The target is a hydrolase from Bacillota.

Target sequence: MMKEIIRIDRDDCVLVAIDYQAKLLPAMEDSKTIEKNTVKLAKGLATIGIPKIVTTQYSKGLGQTTEEVAEALGDFDPVDKASFSAYGDENFRKRLEESKKKTVILAGIETHICVEQTALDLLQSGYQVVLAADCCGSRNYKNHEISVMRLSAAGVVMSSGESILYEILKSAKSPEFKEISAIVK

Starting minibinder: RYAVAEVRRRARELARDFPDQEYLDSAFDGLVDGVHADNPEDTDPDTVSAEDAELILGYISVFYVR

Predicted starting complex, target first:
């Protein structure tokens, strides 16, 4: 019995970026590295033309998406939520359904709260989920580690921002290769 | 209604082990600003409703307690 291998199809994926907010991101362990990795992923996916859905948690109180991540994402209208799972928000579900994409590239904070709950809800709802684990973080790295193990066991595909970008490109002859190579280096 | 100063004292007690207490106070200030913005008819900047106090302390407990 062969296990199904999940690969990202550039025409059937959407980035979901969870809660990279000014009042939350600096509290993460290794937050500068997380932000740097997220900027690279966001810029790379935008260059390729991958659509995105961006969330915030109570942005009036917890702030907007950080300037660095927002610039990398380009134009977006964030979905502000009170639920921890983005899938618990009606506006998020509507945008995701309207995207017509079956694969979610998931990144965000905190790994063990909003990201984990969103990933599990997406799986249970029939989406394929690929986690950019190096773009995720928690205030305590142990919680991040446990969450990654739980999500992997649940069927989330574990990846990294650079791996995702090159998986989508497939070839150094791809028209975006020069731009992507410059972003990730 | 609760005094903002009392809610802040409770937030500091909940998150007393958070490493950067100046950052915690900044986050607390943001949450107070948020609930006041949600209730623009409420003109007393030194108090919050019981419901808003619970929301503020809830977010402190979730995101700022180690």
């Amino acid at each position: 019995m062969m296990k199904e291998i999940i690969r990202i199809d550039r025409d059937d994926c959407v980035l979901v970026a969870i809660d990279y907010q000014a009042k939350l991101l600096p509290a993460m362990e290794d937050s500068k590295t997380i932000e740097k990795n997220t900027v690279k992923l966001a810029k790379g996916l935008a260059t390729i033309g991958i659509p995105k859905i961006v969330t915030t948690q109570y942005s009036k109180g917890l702030g907007q998406t950080t300037e660095e991540v927002a610039e990398a994402l380009g134009d977006f209208d964030p979905v502000d939520k009170a639920s921890f799972s983005a899938y618990g928000d009606e506006n998020f579900r509507k945008r995701l359904e309207e995207s017509k994409k079956k694969t979610v590239i998931l990144a965000g904070i905190e790994t063990h709260i909003c990201v984990e709950q969103t990933a599990l809800d997406l799986l249970q709802s029939g989406y394929q989920v690929v986690l950019a684990a190096d773009c995720c973080g928690s205030r305590n790295y142990k919680n991040h580690e446990i969450s990654v193990m739980r999500l992997s066991a649940a069927g989330v595909v574990m990846s990294s921002g650079e791996s995702i970008l090159y998986e989508i490109l497939k070839s150094a002859k791809s028209p975006e290769f020069k731009e992507i190579s410059a972003i990730v280096k | 209604r609760y005094a903002v100063a009392e809610v802040r004292r409770r937030a500091r007690e909940l998150a007393r082990d958070f490493p950067d207490q100046e950052y915690l106070d900044s986050a607390f200030d943001g949450l107070v600003d948020g609930v006041h913005a949600d209730n623009p008819e409420d003109t007393d900047p030194d108090t919050v409703s019981a419901e808003d106090a619970e929301l503020i302390l809830g977010y402190i407990s979730v995101f700022y307690v180690r």

All structures and binding effects here are computed rather than measured, so they may be mistaken.

Q: What happens with Y64F, in the loop after the binder's third helix?

A: The variant comes out behind the starting design in the prediction. Y64 forms a hydrogen bond to the backbone of the target's K23, whereas F64 only grazes target residues K23, L24, L62 and R139. The swap removes just a hydroxyl, so that group's bond is probably what makes tyrosine useful here. The starting design remains the template on which the next swap is made.

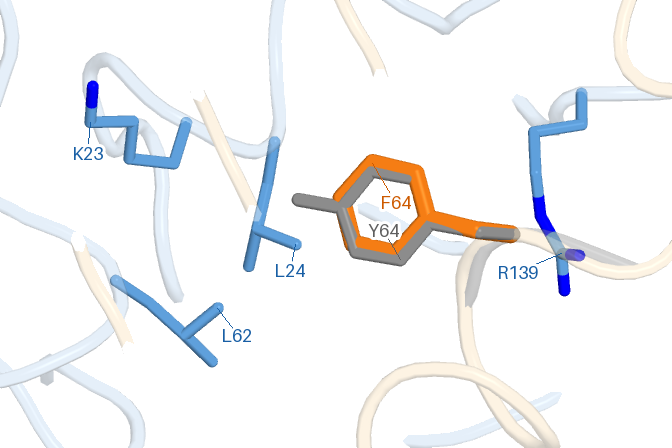
Y64F beside target residues K23, L24, L62 and R139, with the old side chain in gray, the new one in orange and the target's residues in blue. In every panel, a dashed line is a polar contact in that particular model; some don't hold up in repeat predictions, and the text doesn't count them.

Q: How does D38Q, in the binder's second helix, affect things?

A: It is predicted to diminish binding, and D38 stays. The aspartate hydrogen-bonds to the target's Y58 and forms a salt bridge with its K60. Glutamine keeps a hydrogen bond to Y58 and rests against that residue, but it has no charge to pair with the lysine. The lost salt bridge is the likely cost.

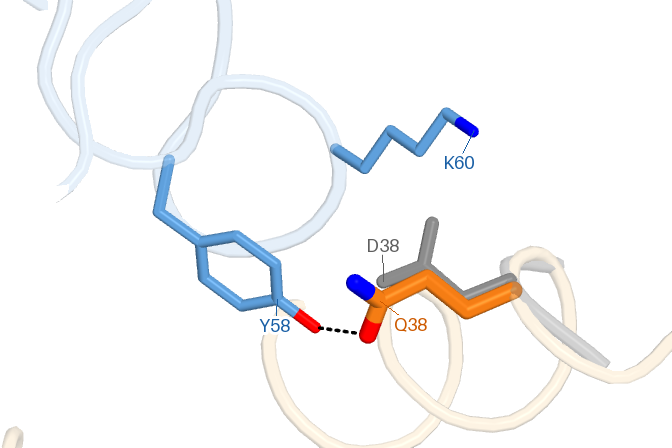
D38Q with the target's Y58 and K60.

Q: What about F63E, in the third helix?

A: This variant is a far poorer predicted binder. F63 nestles among the target's L24, Q57, L62 and F84, while its backbone hydrogen-bonds to R139. With glutamate, the complex cannot be modelled reliably, so there are no new contacts to interpret. A charged group probably suits this largely greasy pocket badly, since it would have to give up water to enter.

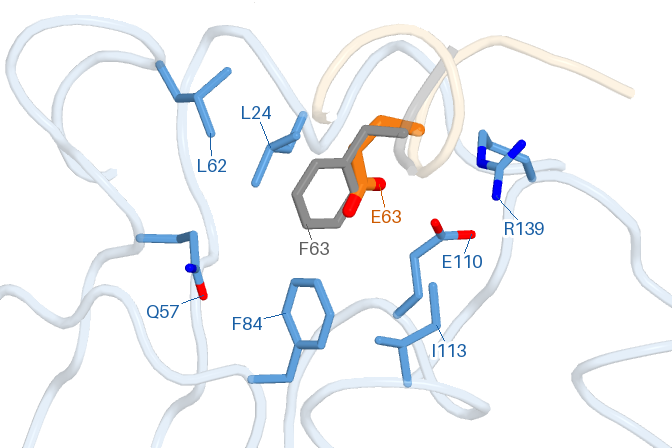
F63E with target residues L24, Q57, L62, F84, E110, I113 and R139.

Q: What does L31A do in the second helix?

A: It is predicted to impair binding severely. L31 lies against the target's Y58, G61 and L62, and the alanine variant has no dependable placement on the target. A lone methyl group presumably cannot cover the surface that leucine buries, so the template keeps L31.

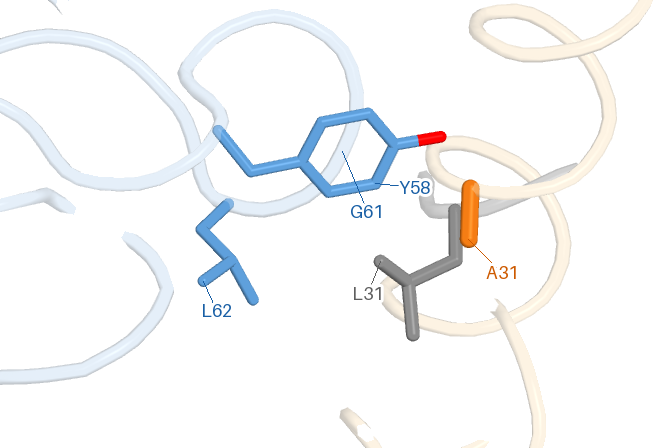
L31A with the target's Y58, G61 and L62.

Q: How does the neighboring swap G30S fare?

A: It comes out ahead in the prediction. G30, with no side chain, only brushes the target's K60 and G61. Serine leans on the target's K23 and hydrogen-bonds to the backbone of G61. The binder's S26 loses a backbone hydrogen bond to K23, but the new contacts seem to outweigh that. Serine is also less flexible than glycine, which may steady the helix. This variant becomes the template.

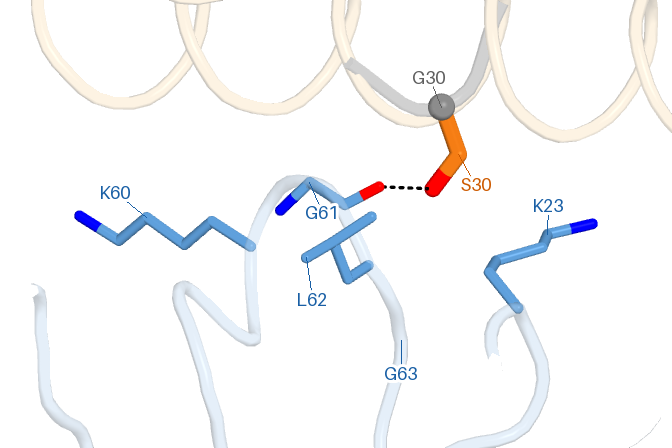
G30S with target residues K23, K60, G61, L62 and G63.

Q: And G34A, one turn further along the same helix?

A: The swap is predicted to be harmful. G34 hydrogen-bonds through its backbone to the target's Y58. Alanine trades that bond for side-chain contact with Y58 and K60, and other interactions disappear too: binder S30 no longer leans on target K23, binder L31 loses a backbone-to-backbone hydrogen bond with target G61, and binder V35 loses its backbone bond to Y58.

Alanine normally suits a helix better than glycine does. Here the helix seems to approach the target so closely that even a methyl group nudges it out of position, and G34 stays.

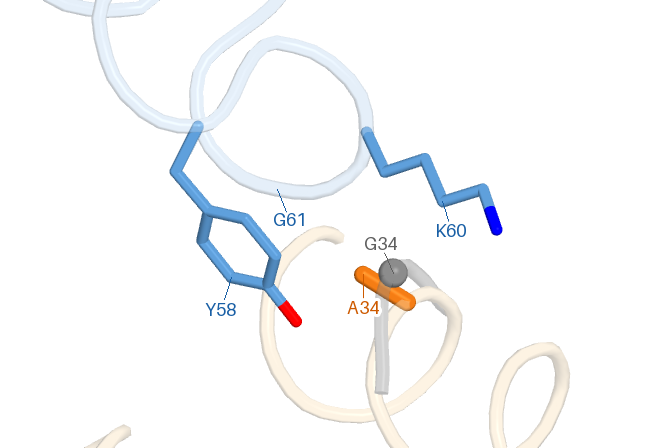
G34A with the target's Y58, K60 and G61.

Q: What is the effect of S26D, earlier in the second helix?

A: Predicted binding is essentially unchanged. The hydrogen bond from S26 to the target's K23 becomes a salt bridge with the same lysine. That may sound like an upgrade, but charged groups also interact strongly with water, which could cancel the benefit of pairing them. The template keeps serine.

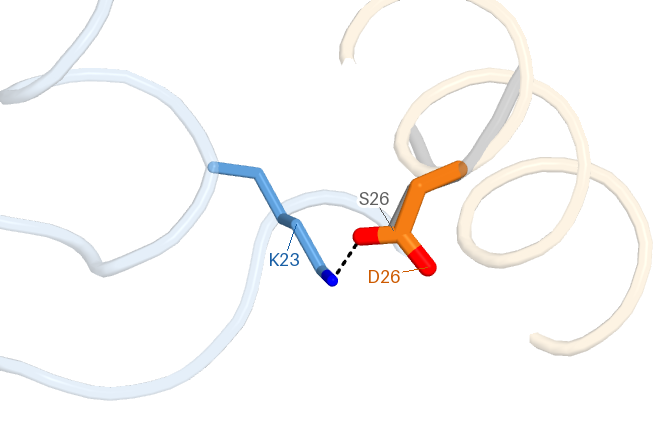
S26D with the target's K23.

Q: What follows from Y59A, in the third helix?

A: The variant falls far behind in the prediction. Y59 hydrogen-bonds to the target's Q57 and fits against Q57, Y58 and L62. With alanine, the modelled binding arrangement is too uncertain to read. The ring and its hydroxyl vanish together, so their contributions cannot be separated, but the tyrosine looks like an anchor and is retained.

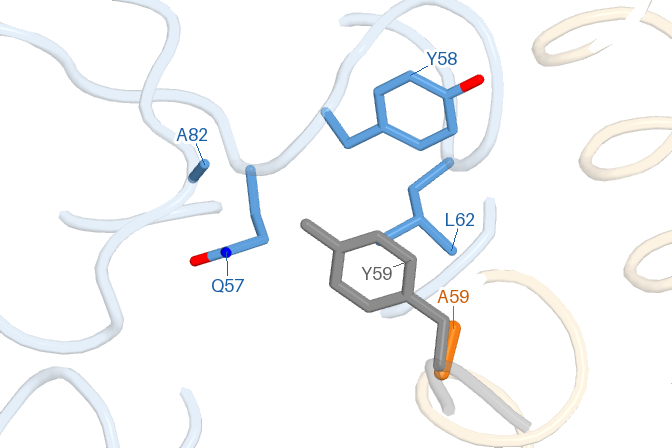
Y59A with target residues Q57, Y58, L62 and A82.

Q: What if the binder's L31 becomes threonine, in L31T?

A: This is a much poorer predicted binder than the template. In place of leucine's contacts with the target's Y58, G61 and L62, and its backbone bond to G61, there is no trustworthy model of the complex. Threonine is shorter, partly polar and branched close to the backbone, which makes it less comfortable in a helix. Any of these could contribute.

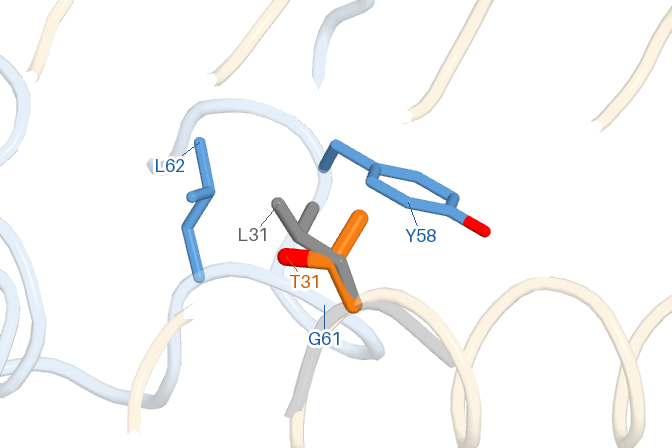
L31T with the target's Y58, G61 and L62.

Q: How about a ring at that position, with L31F?

A: It is predicted to diminish binding sharply. Phenylalanine still reaches the target's Y58, G61 and L62, but the backbone bond to G61 is gone. Binder S30 loses both its contact with target K23 and its hydrogen bond to G61, and binder G34 loses its bond to Y58.

Some contacts appear in exchange: the binder's S30, D38 and Y64 now rest against the target's G61, K60 and L62, respectively. The bulkier ring probably shifts the helix, and the new contacts do not seem to repay the broken hydrogen bonds.

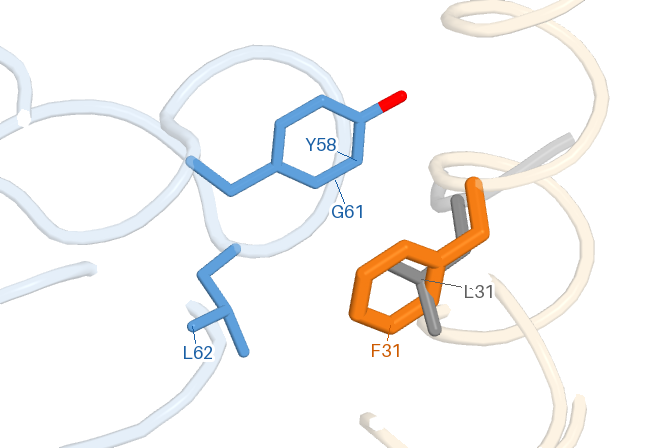
L31F with the target's Y58, G61 and L62.

Q: What does the flexible side chain of L31M do?

A: It too comes out far behind in the prediction. Methionine touches the target's G61 and L62 but loses Y58 and the backbone bond to G61. Since methionine is nonpolar and close to leucine in size, the result suggests that this site is sensitive to shape, and that leucine's forked end fits in a way a straight chain does not.

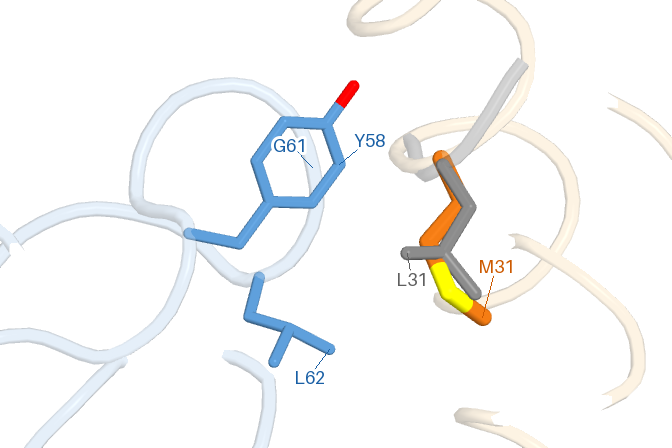
L31M with the target's Y58, G61 and L62.

Q: What comes of adding a hydroxyl in the third helix, with F63Y?

A: The swap is predicted to impair binding, though less than F63E does. Tyrosine keeps the contacts with the target's L24 and L62 and the backbone bond to R139. It loses Q57 and F84 and meets E110 instead. The hydroxyl appears to reposition the ring without gaining a hydrogen bond of its own. Both swaps at this position suggest a preference for a fully nonpolar side chain, and F63 stays.

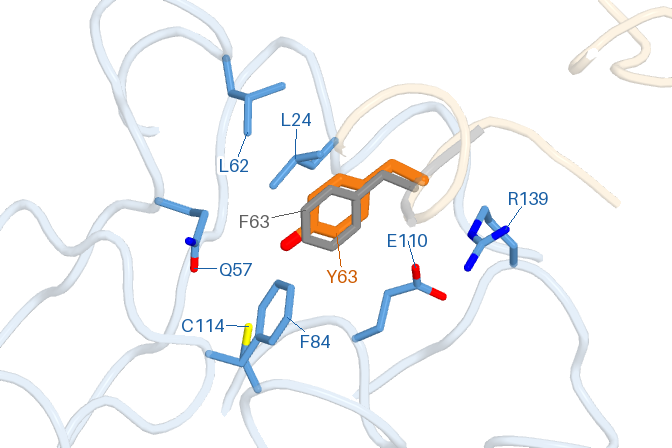
F63Y with target residues L24, Q57, L62, F84, E110, C114 and R139.

Q: What about removing a hydroxyl in the second helix, with Y23F?

A: This is predicted to boost binding greatly. In the template, the binder's Y23 lies against the target's K23 and P26 and hydrogen-bonds to the backbone of A22, K23 and L24. Phenylalanine keeps the contacts with K23 and P26 and gives up the hydrogen bonds.

The contacts alone do not explain the gain. Perhaps those bonds fail to repay the cost of pulling the hydroxyl out of water, or the ring settles more comfortably without them. The same chemical change is predicted to be harmful at binder position 64, so each hydroxyl has to be judged in its own setting. Y23F joins G30S in the template.

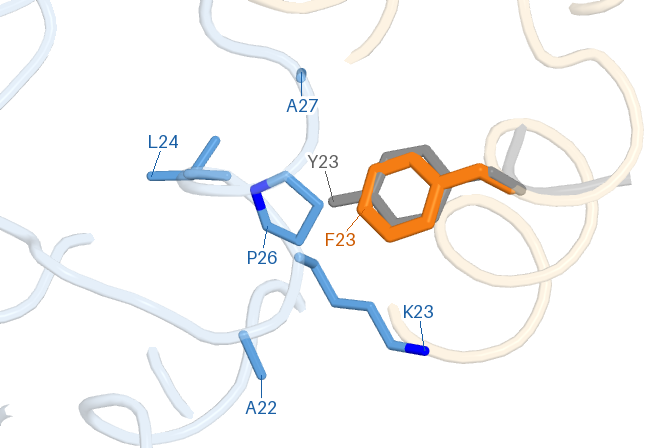
Y23F with target residues A22, K23, L24, P26 and A27.

Q: How does A27I, also in the binder's second helix, turn out?

A: The variant is a poorer predicted binder. The binder's A27 makes only faint contact with the target's K23 and G61, whereas isoleucine presses against K23, and binder Y64 gains contact with target L62. However, the binder's S26 loses its hydrogen bond to K23, S30 loses its contact with that lysine, and L31 loses its backbone bond to G61. The larger side chain probably crowds out what its neighbors were doing, so alanine stays.

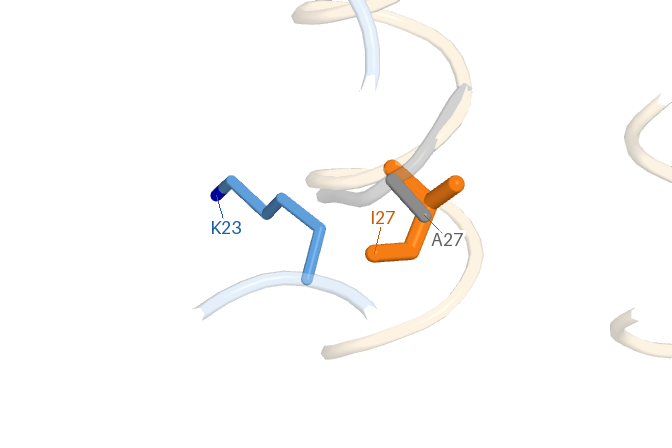
A27I with the target's K23.

Q: What does a longer side chain do at binder position 30, in S30M?

A: The prediction comes out about level with the template. Methionine gives up serine's hydrogen bond to the backbone of the target's G61 and stretches across K23, G61, L62 and G63. The binder's A27 also settles against K23. Broader contact seems to offset the lost bond, suggesting that the position can be filled in more than one way. With no clear gain, S30 is kept.

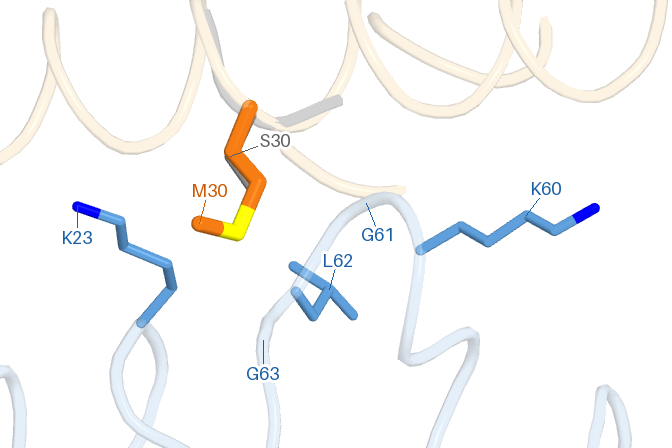
S30M with target residues K23, K60, G61, L62 and G63.

Q: And what happens with L31Y?

A: It is predicted to be very harmful. Leucine's fit against the target's Y58, G61 and L62 gives way to a complex that cannot be placed with any certainty. Tyrosine has the bulk of phenylalanine plus a polar tip, and it probably fits no better. Smaller, larger and more flexible replacements all fall far behind, which points to a site closely matched to leucine.

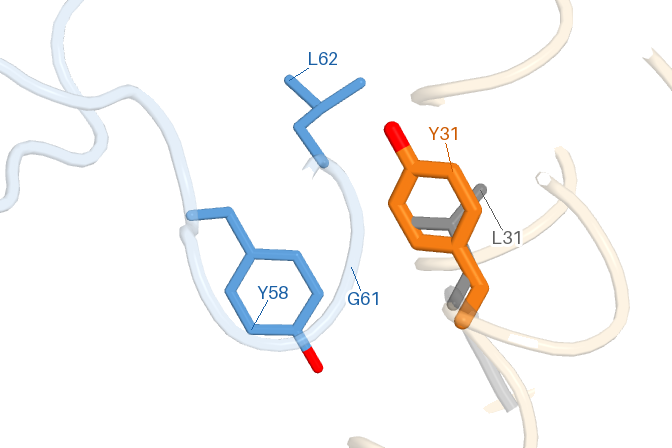
L31Y with the target's Y58, G61 and L62.

The best design overall carries G30S and Y23F. It is a far better predicted binder than the starting design, and its interface is modelled with confidence.

Final sequence: RYAVAEVRRRARELARDFPDQEFLDSAFDSLVDGVHADNPEDTDPDTVSAEDAELILGYISVFYVR

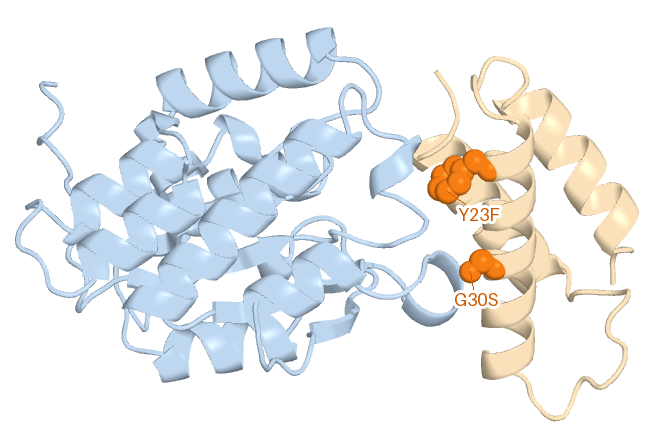
The whole final complex, with the target in pale blue, the binder in pale orange and the side chains changed by Y23F and G30S as orange spheres.

Against this target, the predictions favor a binder anchored by closely fitting side chains. Leucine at position 31 covers the target's Y58, G61 and L62, tyrosine at 59 engages Q57, Y58 and L62, and phenylalanine at 63 sits among L24, Q57, L62 and F84. Another phenylalanine, at 23, is preferred to tyrosine against the target's K23 and P26.

Around these anchors, the predictions favor well-placed polar groups: aspartate at 38 for the target's K60 and Y58, and tyrosine at 64 for the backbone of K23. There is more freedom at binder position 26, where serine and aspartate do about equally well, and at 30, where serine beats glycine and methionine matches serine. The binder's F18, V35, L55, V62 and V65 also contact the target, but their preferences are untested.

The predictions argue against replacing the binder's L31, trimming Y59, adding polarity at 63, or removing the charge at 38 or the hydroxyl at 64. They also favor keeping alanine at 27 and glycine at 34, where added bulk makes new contacts but appears to disturb the hydrogen bonds that hold the second helix against the target.